User: An aspartate sits amid arginines and leucines on the surface of my target, [ribosomal protein bS18]-alanine N-acetyltransferase. How does this 91-residue minibinder meet it?

Target: MIRQLSIADSAELQALEAQANSGIGLPHLRNALADANSQVIGYWQQEPLIGYAMVARLPFEAELQAIGVLPQEQGQRVGYKLLSEVVACARQWQSERLLLEVRVSNQRAIKLYRHYGFHEDGRRRNYYPAAQGGAGREDALLMSLLL

Starting binder: MRIILKGKKDPEAYKNFKVGKFPFERMSEEMGLNFDGKTVKMAYEYNEEKGAPYFRIEVDDVEMNFPVSNYVALAKAVLYTLRRLRVLGVV

The predicted pose of the binder on its target:
């Protein structure tokens, strides 16, 4: 089941993000539930909530700000189905493009985005701290989908 | 080859305009501008390997590149990249 989350889902959403570790800050995630220019979309396979995506409306574009799936549910097309709902939301908003940023080391997400039709627009050098115990910093890949 | 806006380094770039074609198709141009207190590098470059012109913009740690084939595509790329830079909080 896929549906938009509300403030009533905040506790379940926060519990999911603690496991999914998408990189979004919990205050930002909570604020999105109440923001008229944001949608948080949840994916349930019975119980509990197993994935979510957060998308923000901008004047000309939409921005995918977070996507998280339980580690044990990854590879079951949950990310693809969530991304499809994000794209549908952005098209309903009449956005010109759907934007995102992703760590260059996140090969699973990059493959999903390329498969969906996103293009690489550029890079932001040394934007992210190195993942889990790594030294140095890591680039962000800037991608977009023309709608 | 590079094209400098307003005749800085290549005052002859204007003369390469052709009817029905993007006038900078086989030319390259780079400039640095101060925009809202930041140095913005913009370049139009013909990529020989891909056989197409590209628009590149660099501000701080951000670099973006787009294939461009006509004036409309270039204008859209410039507008989109400026909007994206604002979304990223760079400008």
């Amino acid at each position: 089941m896929i549906r938009q989350l509300s403030i009533a889902d905040s506790a379940e959403l926060q519990a999911l993000e603690a496991q999914a570790n998408s990189g979004i800050g919990l205050p930002h995630l909570r604020n999105a539930l109440a923001d008229a220019n944001s949608q948080v979309i949840g994916y349930w396979q019975q119980e509990p909530l197993i994935g979510y995506a957060m998308v923000a409306r901008l004047p000309f574009e939409a921005e995918l700000q977070a996507i998280g799936v339980l580690p044990q549910e990854q590879g079951q097309r949950v990310g693809y189905k969530l991304l499809s709902e994000v794209v549908a939301c952005a098209r309903q908003w009449q956005s010109e493009r759907l934007l995102l940023e992703v760590r260059v080391s996140n090969q699973r997400a990059i493959k999903l985005y390329r498969h969906y039709g996103f293009h690489e627009d550029g890079r932001r050098r040394n934007y992210y701290p190195a993942a889990q115990g790594g030294a140095g910093r890591e680039d962000a890949l800037l991608m977009s989908l023309l709608l | 080859m590079r094209i400098i806006l307003k005749g800085k380094k290549d005052p002859e770039a204007y003369k390469n305009f052709k009817v029905g074609k993007f006038p900078f198709e086989r030319m390259s141009e780079e400039m640095g501008l101060n925009f809202d207190g930041k140095t913005v590098k913009m370049a139009y470059e013909y990529n020989e390997e891909k056989g197409a012109p590209y628009f590149r913009i660099e501000v701080d740690d951000v670099e973006m590149n787009f294939p461009v084939s006509n004036y409309v595509a270039l204008a859209k790329a410039v507008l989109y990249t400026l909007r994206r830079l604002r979304v990223l909080g760079v400008v």

Expert: Every structure here is modelled, and every binding effect is predicted by scoring those models, not measured. That aspartate is target Asp121. The binder's fourth strand pairs with the target backbone from there to Arg125, while its second helix lies across target Leu58, Phe60, Leu99 and Leu142. Each round is compared with the parent sequence, the best design so far.

User: What about arginine in place of Tyr80?

Expert: On the binder's second helix, Tyr80 rests against target Arg97 and Leu99 and hydrogen-bonds to Asp121. Predicted affinity decreases sharply. No reliable binding arrangement emerges, possibly because the new positive charge repels target Arg97.

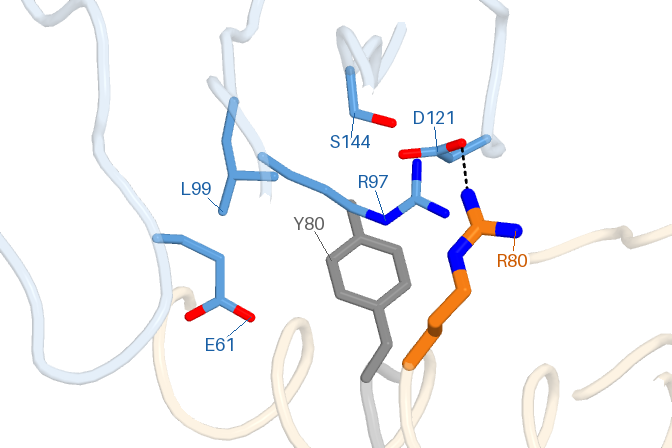
Arginine (orange) in place of binder Tyr80 (gray), with target residues including Arg97, Leu99 and Asp121 in blue. The close-ups each come from a single predicted structure, whose polar contacts are dashed; only those that persist from model to model count as bonds in the text.

User: And histidine in place of that same Tyr80?

Expert: The score is about level, and the parent sequence stays. Histidine touches target Arg97 and Asp121 without the hydrogen bond, while binder Arg83 loses its salt bridge to target Glu61. A largely neutral ring may be enough here.

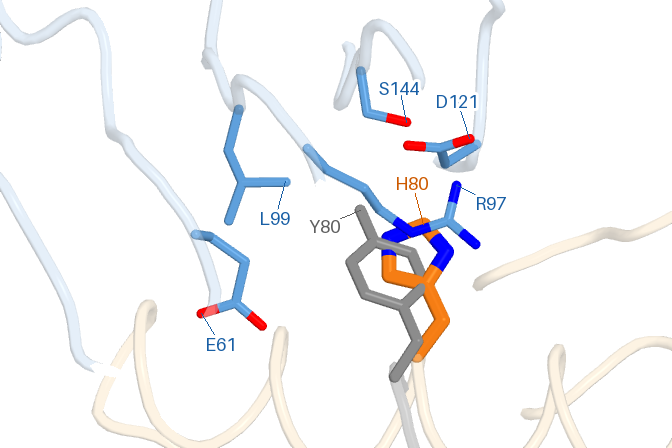
Histidine in place of binder Tyr80, with target Arg97, Leu99 and Asp121.

User: Aspartate in place of Val90?

Expert: This binder loop residue only grazes target Arg124. The variant is far inferior by the score. Aspartate finds no lasting partner, binder Asp61 loses its hold on target Arg124, and binder Phe66 leaves target Asp121. The added charge may shift how the binder sits.

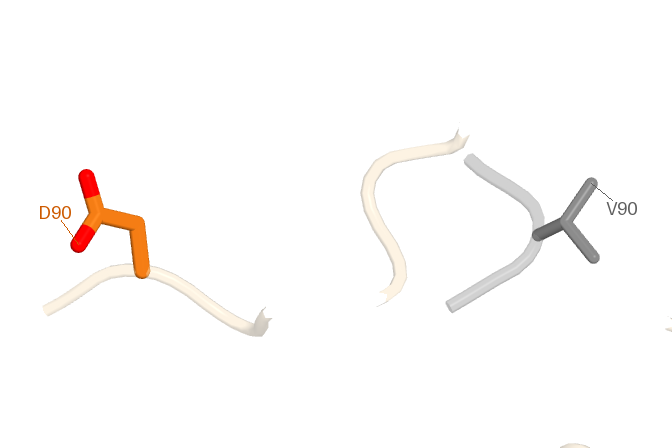
Aspartate in place of binder Val90, with the old binder laid onto the new pose.

User: Histidine in place of Asn65?

Expert: Asn65, on the binder's fourth strand, pairs backbone to backbone with target Asp121. Predicted affinity decreases greatly, and the binder cannot be placed with confidence. A backbone bond alone does not explain this sensitivity to the side chain.

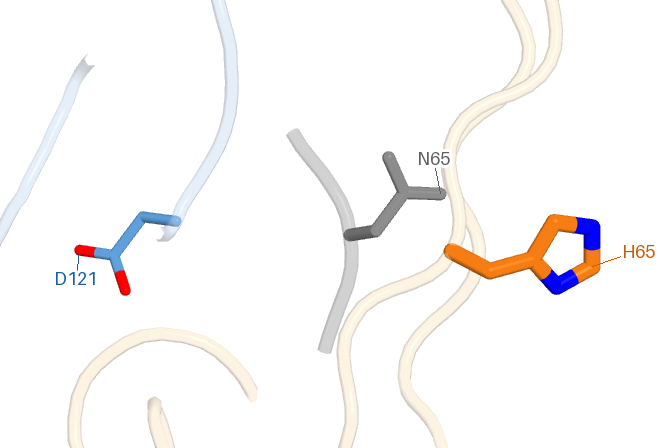
Histidine in place of binder Asn65, laid onto the earlier pose beside target Asp121.

User: What does histidine in place of Met64 do?

Expert: Met64, on the same strand, nestles against target Asp121 and Leu142. The swap is much inferior by the score and yields no trustworthy complex. A rigid, polar ring probably fits poorly where a flexible, greasy chain lies.

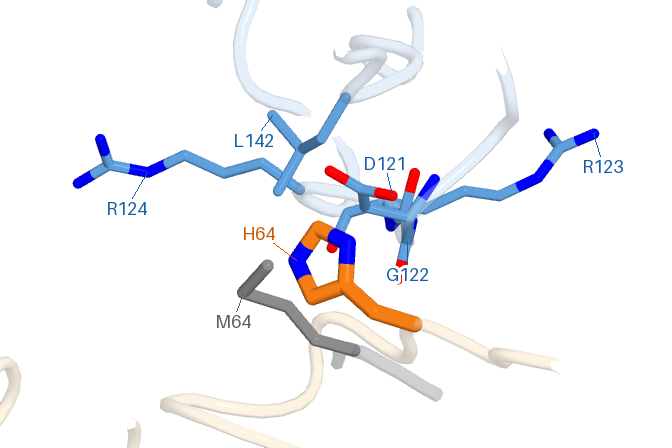
Histidine in place of binder Met64, laid onto the earlier pose with target Asp121, Gly122 and Leu142.

User: Glutamine in place of Val62?

Expert: Binder Val62 leans on target Arg124. Predicted affinity decreases steeply, leaving the docking uncertain. Valine favors strand geometry and offers a compact nonpolar surface, and glutamine may sacrifice both.

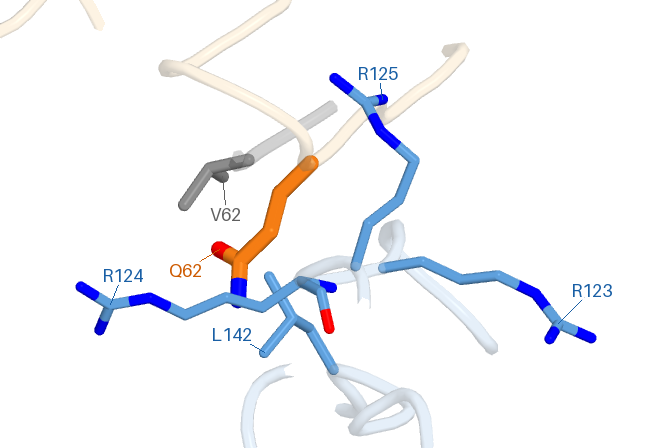
Glutamine in place of binder Val62, laid onto the earlier pose with target Arg123, Arg124 and Arg125.

User: Leucine in place of Arg84?

Expert: From the binder's second helix, Arg84 touches target Leu99, hydrogen-bonds to the backbones of Leu100 and Met143, and forms salt bridges with Glu101 and Asp121. This variant is far inferior by the score, with no dependable placement. The likely cause is that leucine's side chain can make none of those polar bonds.

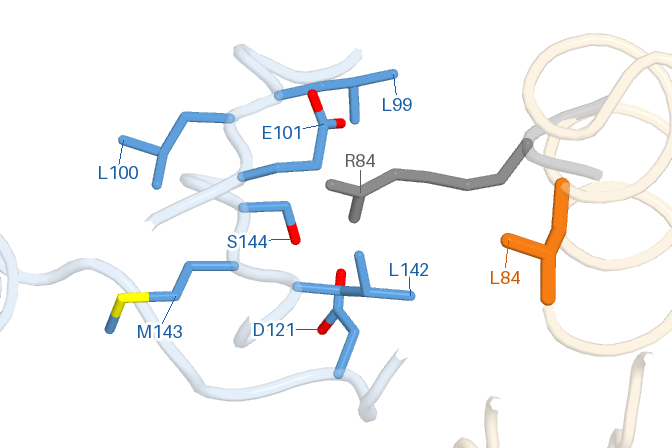
Leucine in place of binder Arg84, laid onto the earlier pose with target Leu99, Leu100, Glu101, Asp121 and Met143.

User: How about arginine in place of Met64?

Expert: This again replaces the binder's methionine against target Asp121 and Leu142. Predicted affinity decreases heavily, and no convincing complex forms. Despite the nearby aspartate, the spot seems ill suited to a bulky charged group.

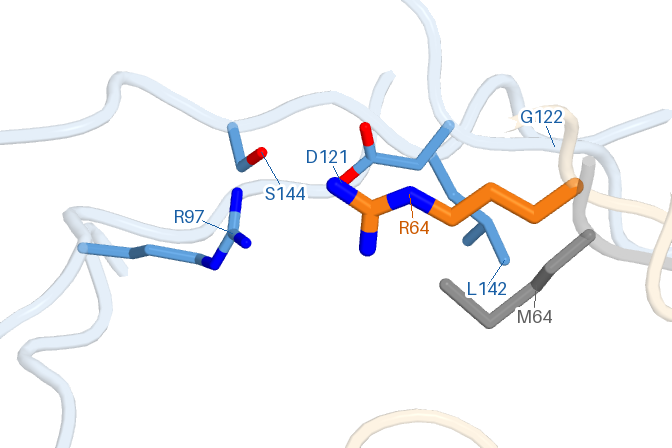
Arginine in place of binder Met64, laid onto the earlier pose with target Arg97, Asp121 and Leu142.

User: Tyrosine in place of Phe66?

Expert: Phe66, on the binder's fourth strand, lies against target Asp121. Predicted affinity increases greatly, and this becomes the parent sequence. Tyrosine keeps that contact, and binder Val87 now reaches target Leu99. Binder Tyr80 lets go of target Leu99 and Asp121, while binder Arg84 comes near the like-charged target Arg97. The added hydroxyl plausibly suits this polar patch, though these mixed shifts do not fully explain the gain.

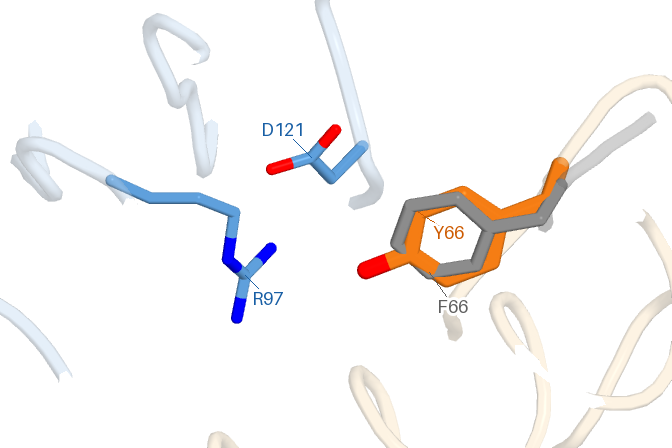
Tyrosine in place of binder Phe66, with target Arg97 and Asp121.

User: Isoleucine in place of Met64?

Expert: The binder's methionine still meets target Asp121 and Leu142. Against the new parent sequence, the swap is far inferior by the score. Isoleucine only brushes those residues and target Gly122. Being nonpolar is apparently insufficient without methionine's reach and flexibility.

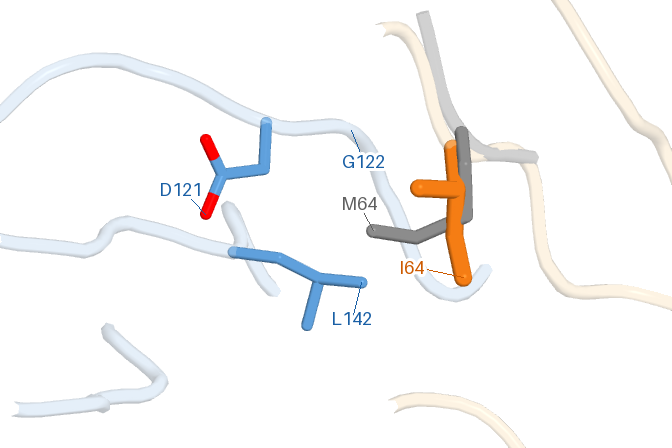
Isoleucine in place of binder Met64, with target Asp121, Gly122 and Leu142.

User: Glutamine in place of Phe55?

Expert: Phe55, on the binder's third strand, has no consistent contact with the target. Predicted affinity decreases sharply. Glutamine has none either, so the interface offers no explanation. The ring may support the binder's own fold.

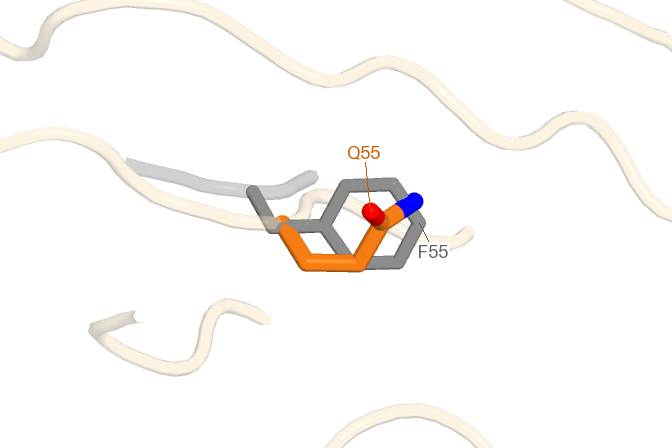
Glutamine in place of binder Phe55, with no target residue close enough to draw.

User: Lysine in place of Arg83?

Expert: Arg83, on the binder's second helix, rests on target Phe60 and forms salt bridges with Glu61 and Glu96. By the score, lysine is much inferior. It keeps target Phe60 and Glu96 but misses Glu61. That bridge also disappears in the round with histidine at binder position 80, at no evident cost, so arginine's broad, flat tip may matter beyond any single bond.

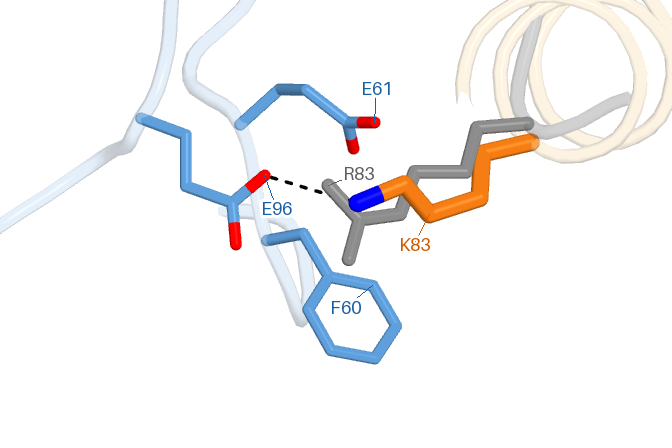
Lysine in place of binder Arg83, with target Phe60, Glu61 and Glu96.

User: What happens with arginine in place of Tyr66?

Expert: The binder's recently adopted tyrosine sits against target Asp121. Predicted affinity decreases. Arginine forms a salt bridge with that aspartate but also approaches target Arg97. Repulsion and the missing ring probably outweigh the new bond.

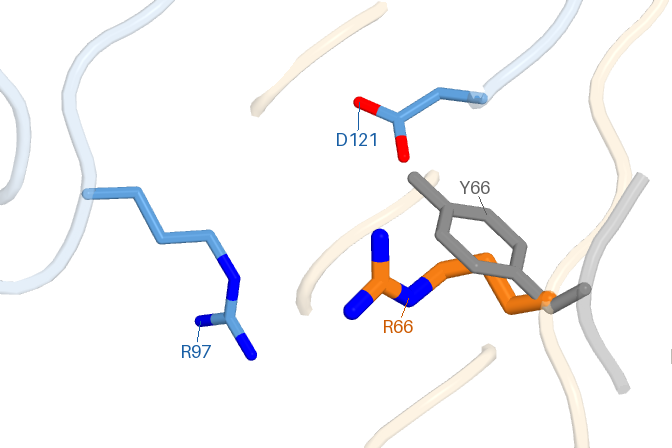
Arginine in place of binder Tyr66, with target Arg97 and Asp121.

User: Glutamine in place of Asp61?

Expert: This binder loop residue touches target Arg124, forms a salt bridge with it, and pairs with the backbone of Arg125. Predicted affinity is essentially unchanged, so the swap is not kept. Only the backbone bond survives, and binder Arg84 also loses its bridge to target Glu101. Neither salt bridge appears indispensable.

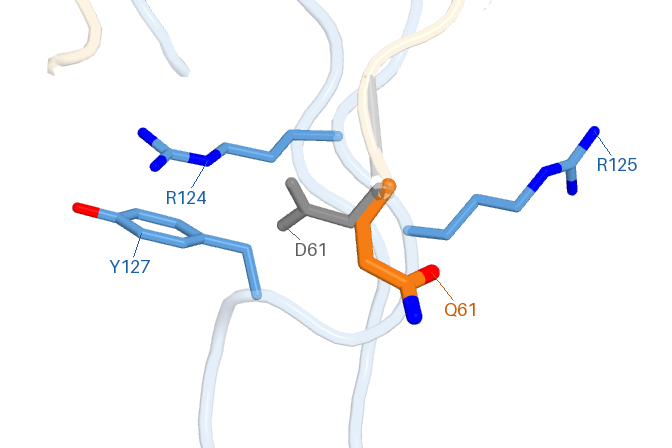
Glutamine in place of binder Asp61, with target Arg124, Arg125 and Tyr127.

User: Methionine in place of Arg83?

Expert: The binder's arginine engages target Phe60, Glu61 and Glu96. The result is far inferior by the score. Methionine touches the first two but makes no salt bridge, suggesting that packing cannot substitute for charge at this acidic patch.

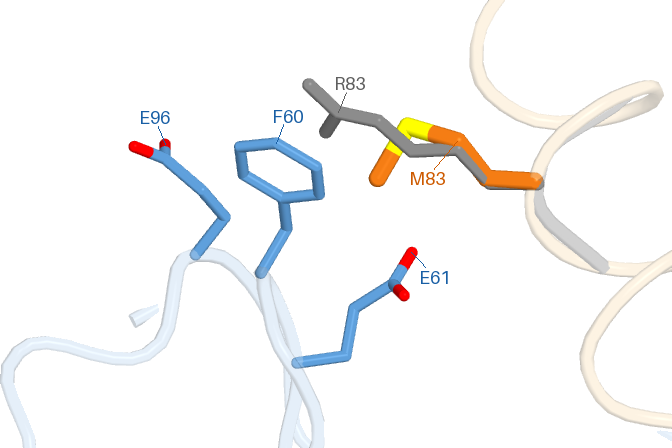
Methionine in place of binder Arg83, with target Phe60, Glu61 and Glu96.

User: And glutamate in place of Arg83, facing those same target residues?

Expert: Predicted affinity decreases greatly, and the binder finds no credible position. A negative charge is probably repelled by both target glutamates.

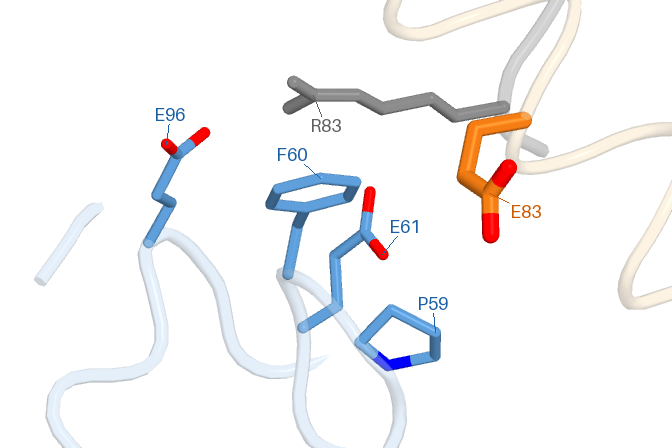
Glutamate in place of binder Arg83, with target Pro59, Phe60, Glu61 and Glu96.

User: Leucine in place of Pro23?

Expert: Pro23 lies in the binder's first helix and makes no sustained target contact. The variant is superior by the score and becomes the parent sequence. Leucine makes none either, so contacts do not explain the gain. It may steady the helix, since proline lacks the backbone hydrogen used in helical bonding.

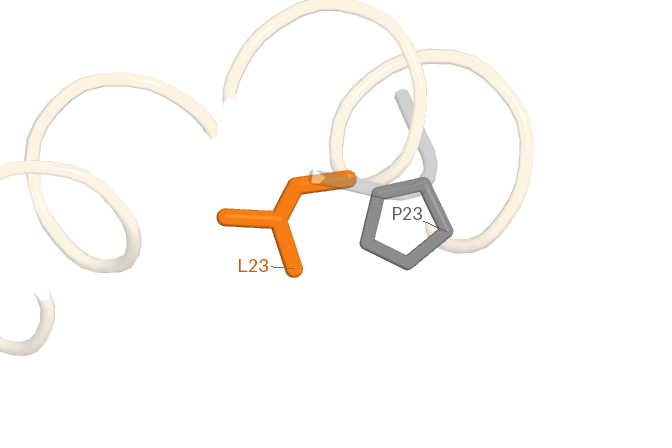
Leucine in place of binder Pro23, with no target residue close enough to draw.

User: Methionine in place of Glu63?

Expert: Binder Glu63, on the fourth strand, pairs with the backbone of target Arg123. Predicted affinity holds about steady, and the parent sequence stays. Methionine retains the bond and adds packing against that arginine, suggesting that the backbone does the main work here.

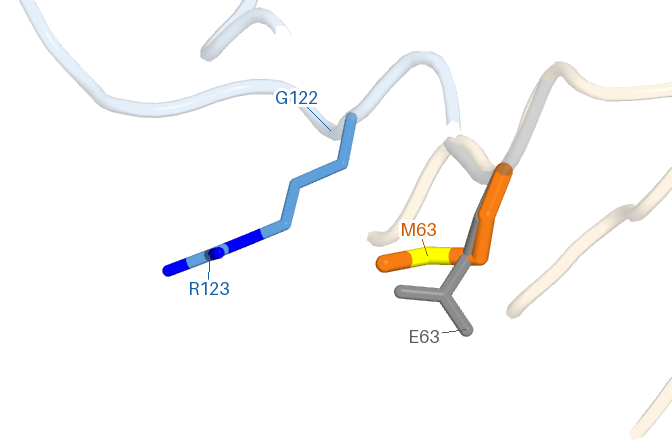
Methionine in place of binder Glu63, with target Gly122 and Arg123.

User: Which design is best overall?

Expert: The one with tyrosine in place of Phe66 and leucine in place of Pro23, which is far superior to the start by the score. In its confidently modelled interface, binder Tyr66 also hydrogen-bonds to target Arg97, a possible role for the hydroxyl.

Final binder: MRIILKGKKDPEAYKNFKVGKFLFERMSEEMGLNFDGKTVKMAYEYNEEKGAPYFRIEVDDVEMNYPVSNYVALAKAVLYTLRRLRVLGVV

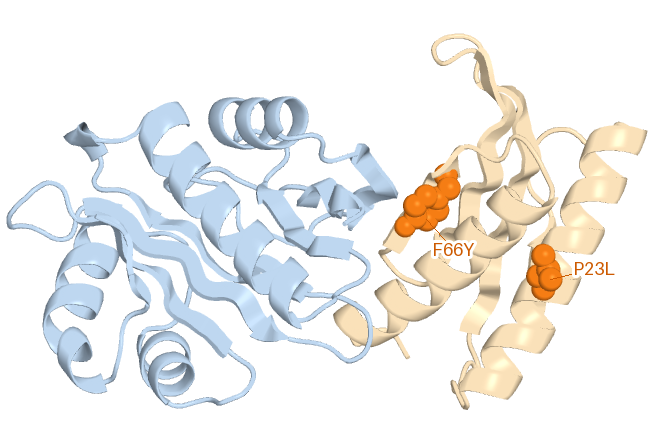
The whole final complex, with the target pale blue, the binder pale orange, and binder Leu23 and Tyr66 as orange spheres.

User: So what does this target want from a binder?

Expert: The predictions favor a strand paired with the target backbone from Asp121 to Arg125. That binder strand fares best with compact Val62, flexible nonpolar Met64, asparagine rather than histidine at 65, and Tyr66's ring and hydroxyl. The binder's helix supplies Arg83 for the target's Phe60, Glu61 and Glu96, Arg84 for its acids and backbone near Asp121, and a neutral ring at binder position 80.

Binder positions 61 and 63 tolerate the swaps tried, with their backbone bonds intact. Away from the interface, the predictions prefer binder Phe55 and helix-friendly Leu23. They disfavor arginine at binder positions 64, 66 and 80, aspartate at 90, and every tested substitute for Met64 or Arg83, even ones as similar as isoleucine and lysine.